The starting design is a 90-residue minibinder that sits against an HMA domain-containing protein from Actinomycetaceae, using its third and fourth helices to cover a target helix and the strand beside it.

Target sequence, which may be one domain of the protein: MANIDLDVKGMTCGHCVMSVTEELSEIGTVESVNVDLSGNADVASKVHVSTTGDVSDDELRDAIVEAGFELAGINR

Starting binder sequence: SSKEEEKESFMKKLEEMMKDLEGIEEMSPEEQVKKLDEVHEKYIGQLNPDQKRLASKMFEIMKKMSRKGELKEKIVESIFNNFIKYVKNQ

Predicted structure:
Amino acid sequence: MANIDLDVKGMTCGHCVMSVTEELSEIGTVESVNVDLSGNADVASKVHVSTTGDVSDDELRDAIVEAGFELAGINR
Amino acid sequence: SSKEEEKESFMKKLEEMMKDLEGIEEMSPEEQVKKLDEVHEKYIGQLNPDQKRLASKMFEIMKKMSRKGELKEKIVESIFNNFIKYVKNQ
């Protein structure tokens, strides 16, 4: 089990949270997603991801982009 | 105020929905979709128009994941807890 913290820009609403949660959860090794909104579109929100196996930076970025947002940082 | 009371009431309903979905991981995808519809219908009459739209989105996401075979208990908890936290901070 691993924990990955993502910095995600552009998340300002509840529907945005749902979209990010959905896209990350579709990665087969993602177990849980916890979103801490910054409340400001210009300030990155924190997305805490728990995984049961390997997840690549590209998979994480693709999920965030598919949700409609920008991945500004990955902390493993 | 009335707005704060509506917020607290909605948060409580979200918690009750999450509890009603306990054990959903043990069900087949077809059974999961049926269960999701049952729980959604149980609460929809208690929600205001904005809450109905948000709840409908939550349930559509969960049904989409169920049809893909990806709906796990921890994911349901994540969806509800993220949304409860969002509502709390409005």

Binder helix 3 follows the target helix. Its Lys57 rests against target His15, Met58 and Ile61 meet target Met18, and Met65 touches target Ser25. Binder Lys64 and Lys68 form salt bridges with target Glu22 and Glu26, respectively, while Glu70, in the binder loop that follows, lies close to the like charge of Glu26.

On binder helix 4, Lys74 touches target Glu31 and Ile75 meets target Ser25. Binder Ser78, Asn82 and Lys85 hydrogen-bond to the target strand from Val33 to Val35, and binder Tyr86 lies against target Cys13, Gly14 and Leu37.

Nothing here is measured: the structures are predicted, and every effect on binding is a computational judgment of the modelled interface. All substitutions are in the binder, and each variant is made from and compared with the current lead, initially the starting design.

## Variant 1: positions 70 and 78

What happens on changing glutamate 70 to arginine and serine 78 to phenylalanine?

Result: The pair is predicted to be deleterious. Arginine should relieve repulsion from target Glu26, but phenylalanine cannot make the serine's hydrogen bond to the backbone of target Val33. The model cannot place this variant reliably, so neither substitution can be singled out.

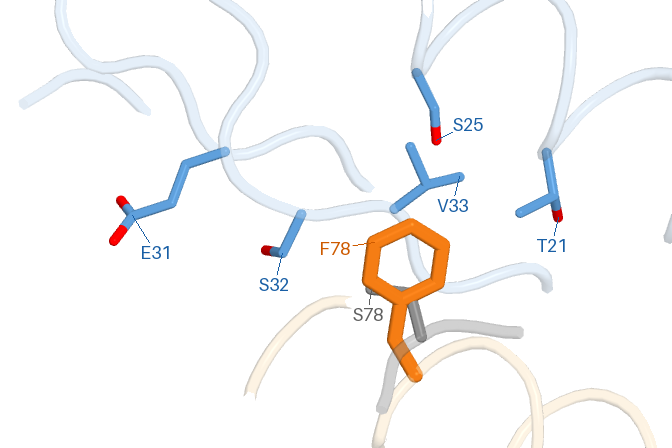
Serine 78 to phenylalanine near target Thr21, Ser32 and Val33, with the old side chain in gray, the new one in orange and target residues in blue. Dashes in these pictures mark polar contacts in a single prediction; the discussion ignores those that don't recur across predictions.

## Variant 2: positions 57 and 64

How does the design respond to changing lysine 57 to phenylalanine and lysine 64 to arginine?

Result: The modelled interaction gets stronger, and this variant becomes the current lead. Phe57 keeps the contact with target His15 and also reaches target Met18, while Arg64 preserves the salt bridge to target Glu22. An aromatic ring against methionine is a plausible source of the gain, although the two substitutions are not tested apart.

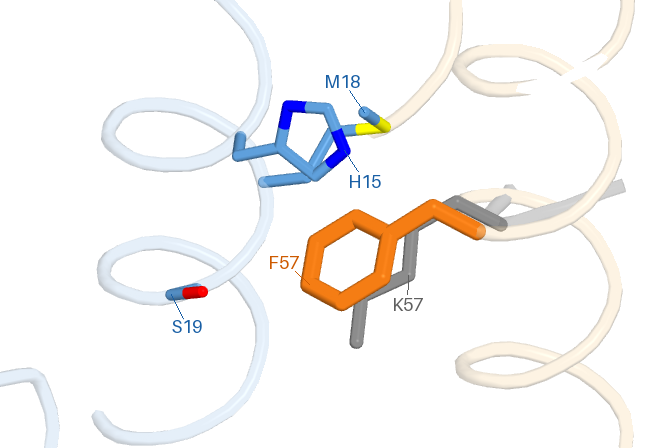
Lysine 57 to phenylalanine, with target His15, Met18 and Ser19.

## Variant 3: position 86

What does changing tyrosine 86 to aspartate do?

Result: It gives a predicted loss. The tyrosine covers target Cys13, Gly14 and Leu37, whereas the short, charged aspartate finds no lasting partner. Binder Asn82 also loses its hydrogen bond to target Thr21 and its packing against target Val35. New contacts elsewhere, including a salt bridge from binder Lys68 to target Glu22, apparently do not compensate.

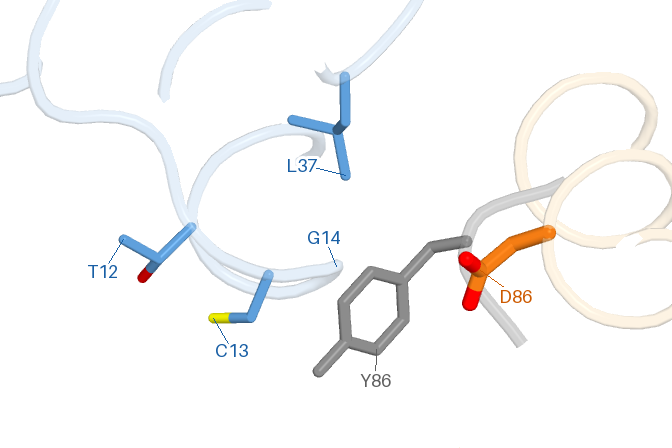
Tyrosine 86 to aspartate, beside target Cys13, Gly14 and Leu37.

## Variant 4: position 75

What follows from changing isoleucine 75 to arginine?

Result: By the model, the variant is far less likely to bind. Ile75 lies against target Ser25 in the current lead, and with arginine no dependable binding arrangement emerges. A compact hydrophobic side chain may fit this spot better than a long, charged one.

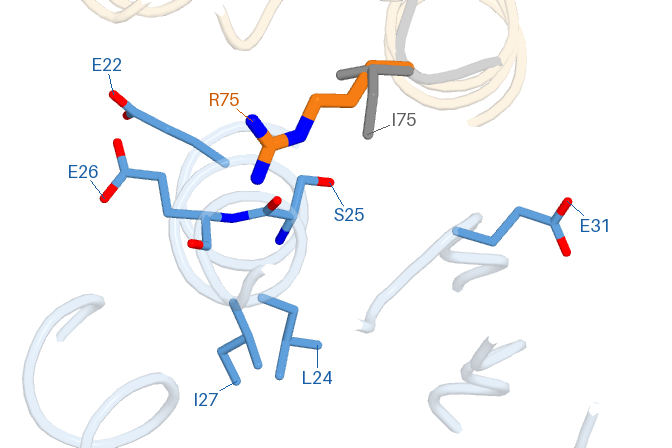
Isoleucine 75 to arginine, overlaid on the earlier design's pose near target Ser25, Glu26 and Glu31.

## Variant 5: positions 74 and 86

What is the effect of changing lysine 74 to asparagine and tyrosine 86 to glutamine?

Result: The combination is computed to be strongly unfavorable. Asparagine lacks the charge behind the lysine's salt bridge to target Glu31, and glutamine lacks the ring that lies on target Cys13, Gly14 and Leu37. Either loss could matter, but the variant's placement is too uncertain to show new contacts.

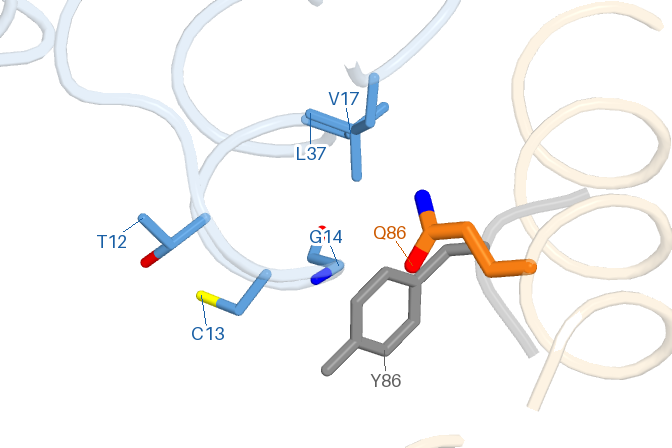
Tyrosine 86 to glutamine, with target Cys13, Gly14, Val17 and Leu37.

## Variant 6: position 58

How does changing methionine 58 to tyrosine affect the interface?

Result: It brings a large predicted gain and gives the new current lead. Like methionine, tyrosine contacts target Met18, but it also lies against target Gly14 and hydrogen-bonds to its backbone. Glycine leaves the backbone accessible, which probably suits a flat ring tipped with a hydroxyl.

Other contacts adjust as well. Binder Ile79 replaces Phe83 against target Met18, binder Lys68 gains a salt bridge to target Glu22, and binder Asn82 gives up its hydrogen bond to target Thr21.

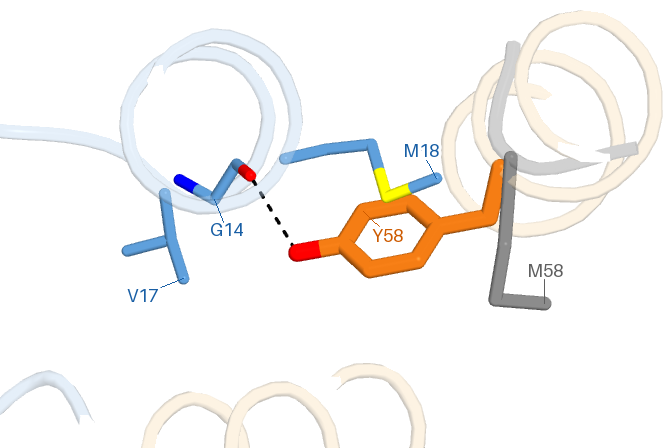
Methionine 58 to tyrosine, beside target Gly14, Val17 and Met18.

## Variant 7: position 70

What comes of changing glutamate 70 to lysine?

Result: The substitution is predicted to be neutral and is not kept. Lysine still touches target Glu26 and removes the pairing of like charges, but it forms no salt bridge, and binder Ile75 loses contact with target Ser25. These effects may cancel, or charge at this loop position may matter little.

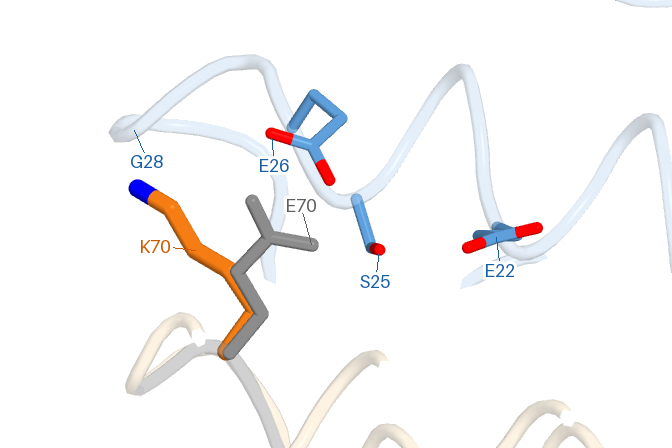
Glutamate 70 to lysine, near target Glu22, Ser25 and Glu26.

## Variant 8: positions 61 and 75

How does the binder fare on changing isoleucine 61 to valine and isoleucine 75 to arginine?

Result: The modelled interaction gets much weaker. Val61 still meets target Met18 and Glu22, and Arg75 touches target Ser25 while adding hydrogen bonds to the backbone of target Val30 and Glu31. However, binder Ser78 and Asn82 lose packing against target Val33 and Val35, and binder Lys68 loses its bridge to Glu22. Since arginine alone is deleterious in variant 4, it is the likelier cause.

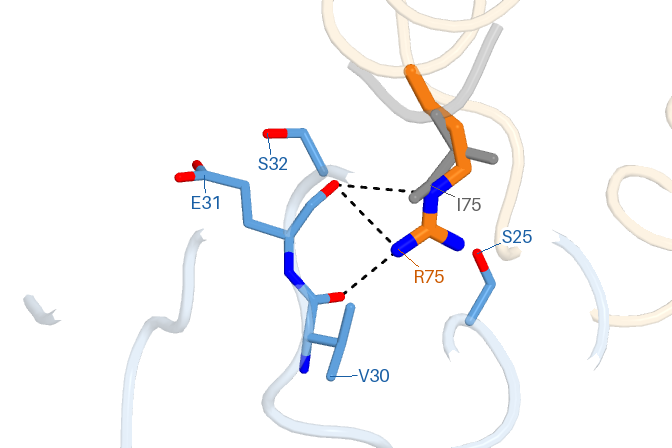
Isoleucine 75 to arginine, with target Ser25, Val30, Glu31 and Ser32.

## Variant 9: positions 70 and 75

What happens on changing glutamate 70 to glutamine and isoleucine 75 to alanine?

Result: A large predicted loss follows. The original residues touch target Glu26 and Ser25, respectively, but the model finds no convincing placement for the variant. Because position 70 tolerates lysine, the loss of hydrophobic bulk at 75 is the more plausible explanation, though it is not isolated here.

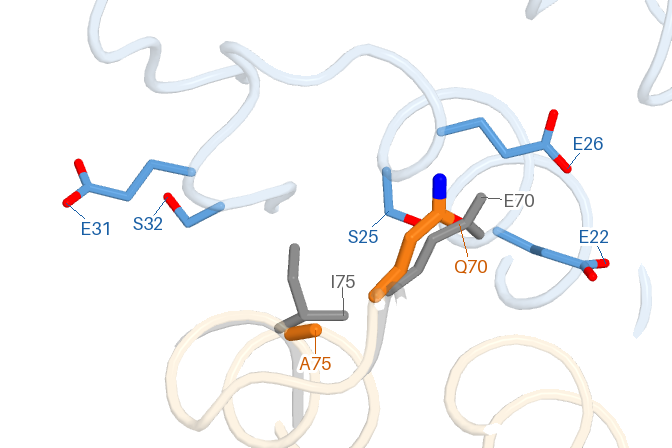
Glutamate 70 to glutamine and isoleucine 75 to alanine, overlaid on the earlier design's pose near target Ser25, Glu26 and Glu31.

## Variant 10: position 61

What does changing isoleucine 61 to phenylalanine do?

Result: This substitution is predicted to be strongly deleterious. Ile61 fits against target Met18 and Glu22, and with phenylalanine the geometry of the complex becomes uncertain. Both side chains are hydrophobic, so the ring's size or shape is probably the difficulty.

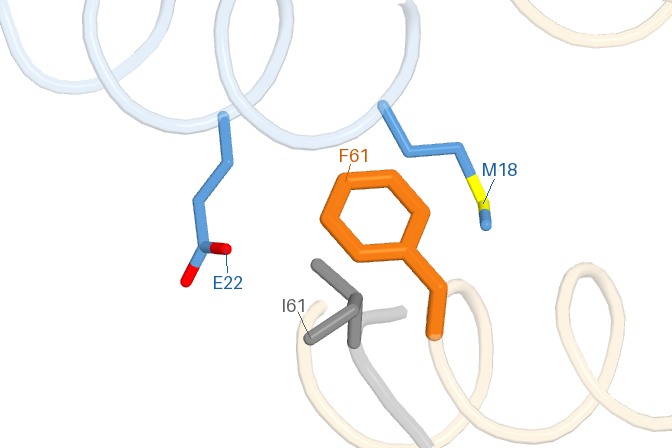
Isoleucine 61 to phenylalanine, beside target Met18 and Glu22.

## Variant 11: positions 53 and 70

What is the effect of changing arginine 53 to aspartate and glutamate 70 to valine?

Result: The pair is computed to be favorable, and both substitutions pass into the current lead. Neither residue at 53 holds a steady contact with the target, and Val70 only grazes target Ser25 and Glu26. Removing a negative charge near Glu26 might help, but lysine does that too without benefit. The contacts leave this gain largely unexplained.

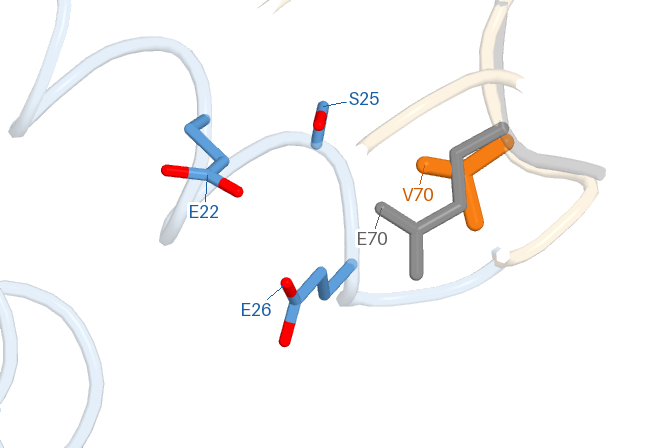
Glutamate 70 to valine, with target Glu22, Ser25 and Glu26.

## Variant 12: position 61

How does the design respond to changing isoleucine 61 to leucine?

Result: Binding becomes far less likely, by the model. Leucine retains the contacts with target Met18 and Glu22, yet binder Tyr58 loses both its packing and its hydrogen bond at target Gly14, and binder Leu54 leaves target His15. Moving the side chain's branch point may be enough to alter how helix 3 sits.

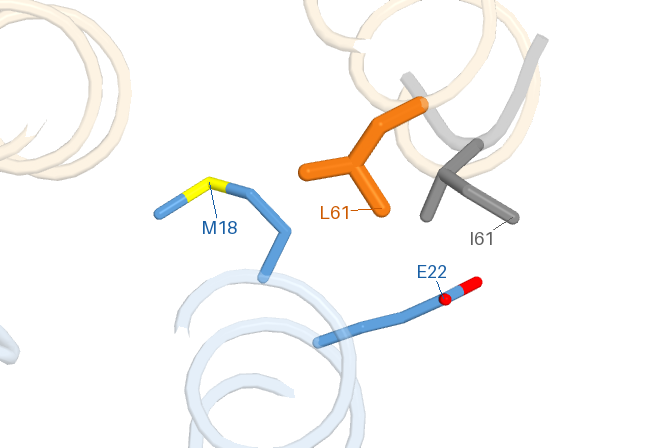
Isoleucine 61 to leucine, next to target Met18 and Glu22.

## Variant 13: positions 78 and 82

What follows from changing serine 78 to valine and asparagine 82 to glutamine?

Result: Together they are computed to be highly unfavorable. In the current lead, both residues hydrogen-bond to the backbone of target Val33, and Asn82 also bonds to that of target Val35. Valine has no hydroxyl, and glutamine holds its amide one carbon farther out. Both could spoil the pairing with the strand, though there is no trustworthy structure to confirm it.

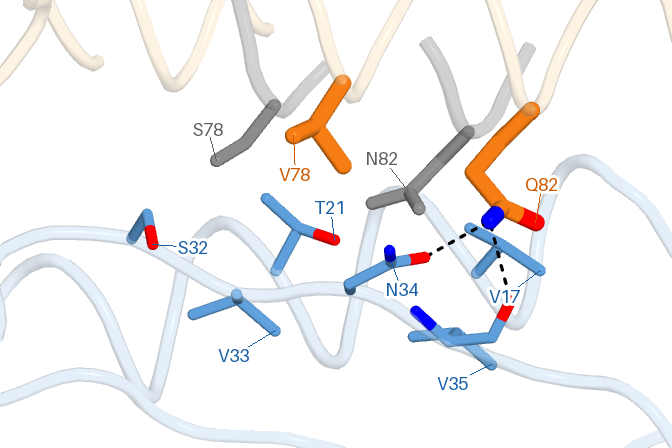
Serine 78 to valine and asparagine 82 to glutamine, near target Val17, Val33, Asn34 and Val35.

## Variant 14: positions 75 and 78

What comes of changing isoleucine 75 to phenylalanine and serine 78 to threonine?

Result: The predicted loss is large. Phe75 reaches beyond target Ser25 to Thr21, Val30, Glu31 and Ser32, and Thr78 keeps the serine's contacts with target Val33. Meanwhile, binder Tyr58 loses its hold on target Gly14, and binder Lys74 its packing against Glu31. Added bulk may shift the binder, gaining local contacts at the expense of distant ones.

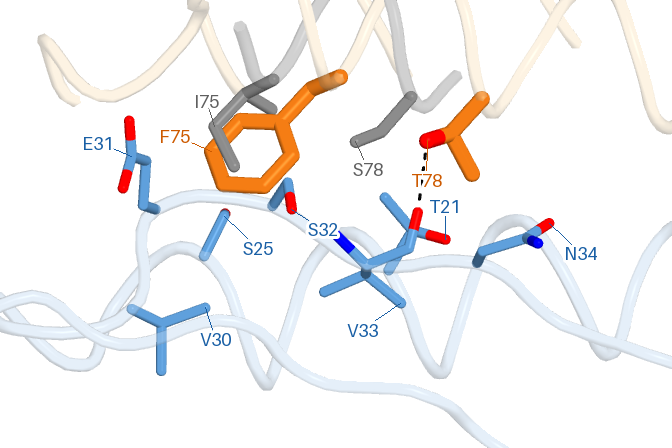
Isoleucine 75 to phenylalanine and serine 78 to threonine, with target Thr21, Ser25 and Val30 through Asn34.

## Variant 15: positions 74 and 86

How does the binder fare on changing lysine 74 to threonine and tyrosine 86 to alanine?

Result: The modelled interaction weakens. Thr74 trades the salt bridge with target Glu31 for a hydrogen bond to its backbone, and Ala86 keeps none of the tyrosine's contacts. Binder Leu54 and Tyr58 also lose packing against target His15 and Gly14. The outcome agrees with the other replacements of Tyr86, although position 74 may contribute.

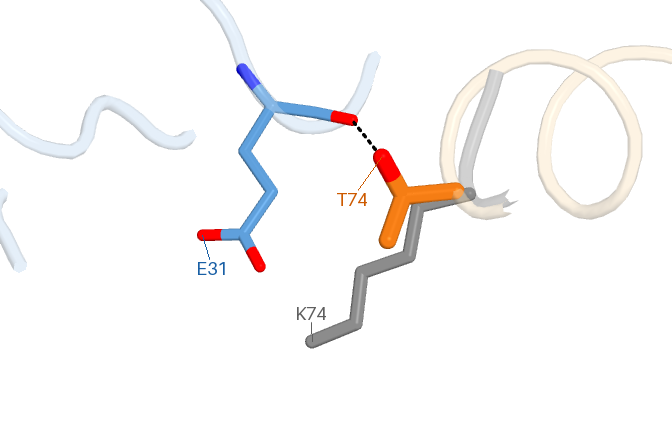
Lysine 74 to threonine, beside target Glu31.

## Variant 16: positions 75 and 82

What happens on changing isoleucine 75 to leucine and asparagine 82 to threonine?

Result: The variant is much less likely to bind, by the model. Leu75 touches target Ser32 instead of Ser25. Thr82 hydrogen-bonds to target Asn34 and the Val35 backbone but lacks the asparagine's bond to target Val33, and binder Lys85 loses its own bond to Val35. A poorer fit along the strand seems likely, with either substitution possibly responsible.

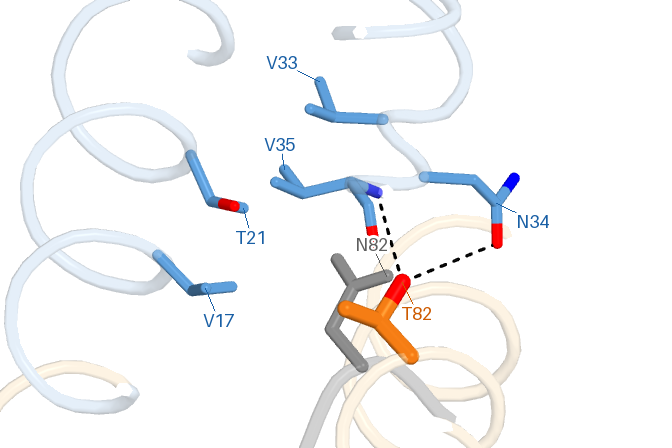
Asparagine 82 to threonine, with target Val17, Val33, Asn34 and Val35.

## Variant 17: positions 57 and 64

What is the effect of changing phenylalanine 57 to tyrosine and arginine 64 to leucine?

Result: This combination is predicted to be deleterious. Tyr57 stays against target His15 and Met18 and adds a hydrogen bond to target Ser19, but Leu64 scarcely reaches target Glu22. Losing the arginine's salt bridge there probably outweighs the new bond, though the two effects are not separated.

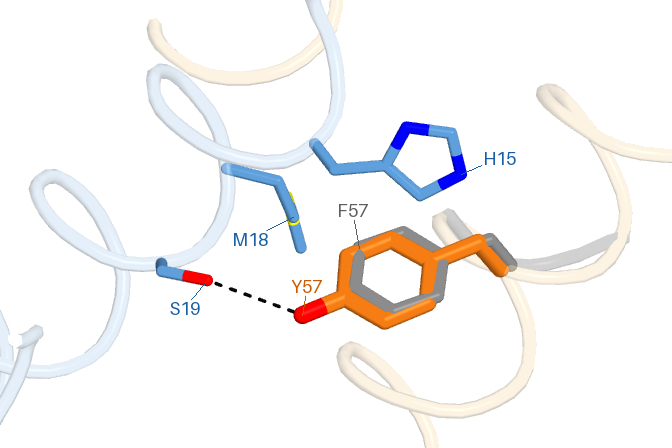
Phenylalanine 57 to tyrosine, near target His15, Met18 and Ser19.

## What the predictions favor

The best design overall is variant 11, which by the model is far more likely to bind than the start and has a confidently predicted interface. It carries arginine 53 to aspartate, lysine 57 to phenylalanine, methionine 58 to tyrosine, lysine 64 to arginine and glutamate 70 to valine.

Final binder sequence: SSKEEEKESFMKKLEEMMKDLEGIEEMSPEEQVKKLDEVHEKYIGQLNPDQKDLASFYFEIMKRMSRKGVLKEKIVESIFNNFIKYVKNQ

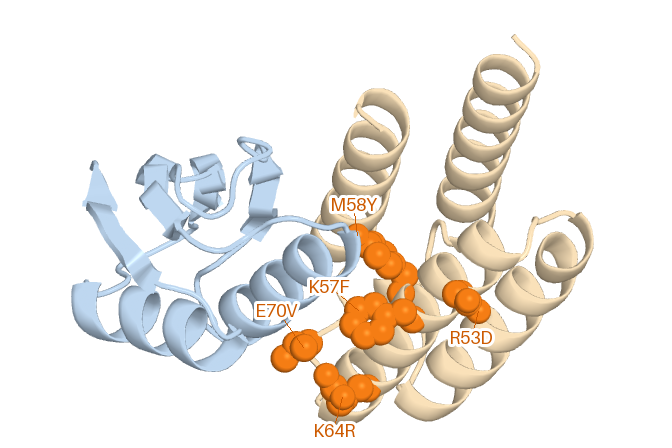
The whole final complex, with the target in pale blue, the binder in pale orange and the side chains that differ from the start as orange spheres.

The predictions favor aromatic binder residues around target Gly14, His15 and Met18. Tyr58, which combines packing with a backbone hydrogen bond, has the clearest support, with Phe57 beside it and Tyr86 extending the coverage to target Cys13 and Leu37. Opposite the target's acidic Glu22, Glu26, Glu31 and Asp36, the favored design places positive side chains at binder positions 64, 68, 74 and 85. Loop position 70 is more tolerant and gains nothing evident from a positive charge.

Along the target strand, the predictions favor keeping the binder's short polar Ser78 and Asn82, which bond to exposed backbone, although replacements there are only tested in pairs. At binder positions 61 and 75 they favor isoleucine, as every variant that alters either shows a large predicted loss, even with leucine. The changes to avoid, by the model, are reshaping those isoleucines, removing the ring at 86, and giving up salt bridges or backbone hydrogen bonds in exchange for extra local contact.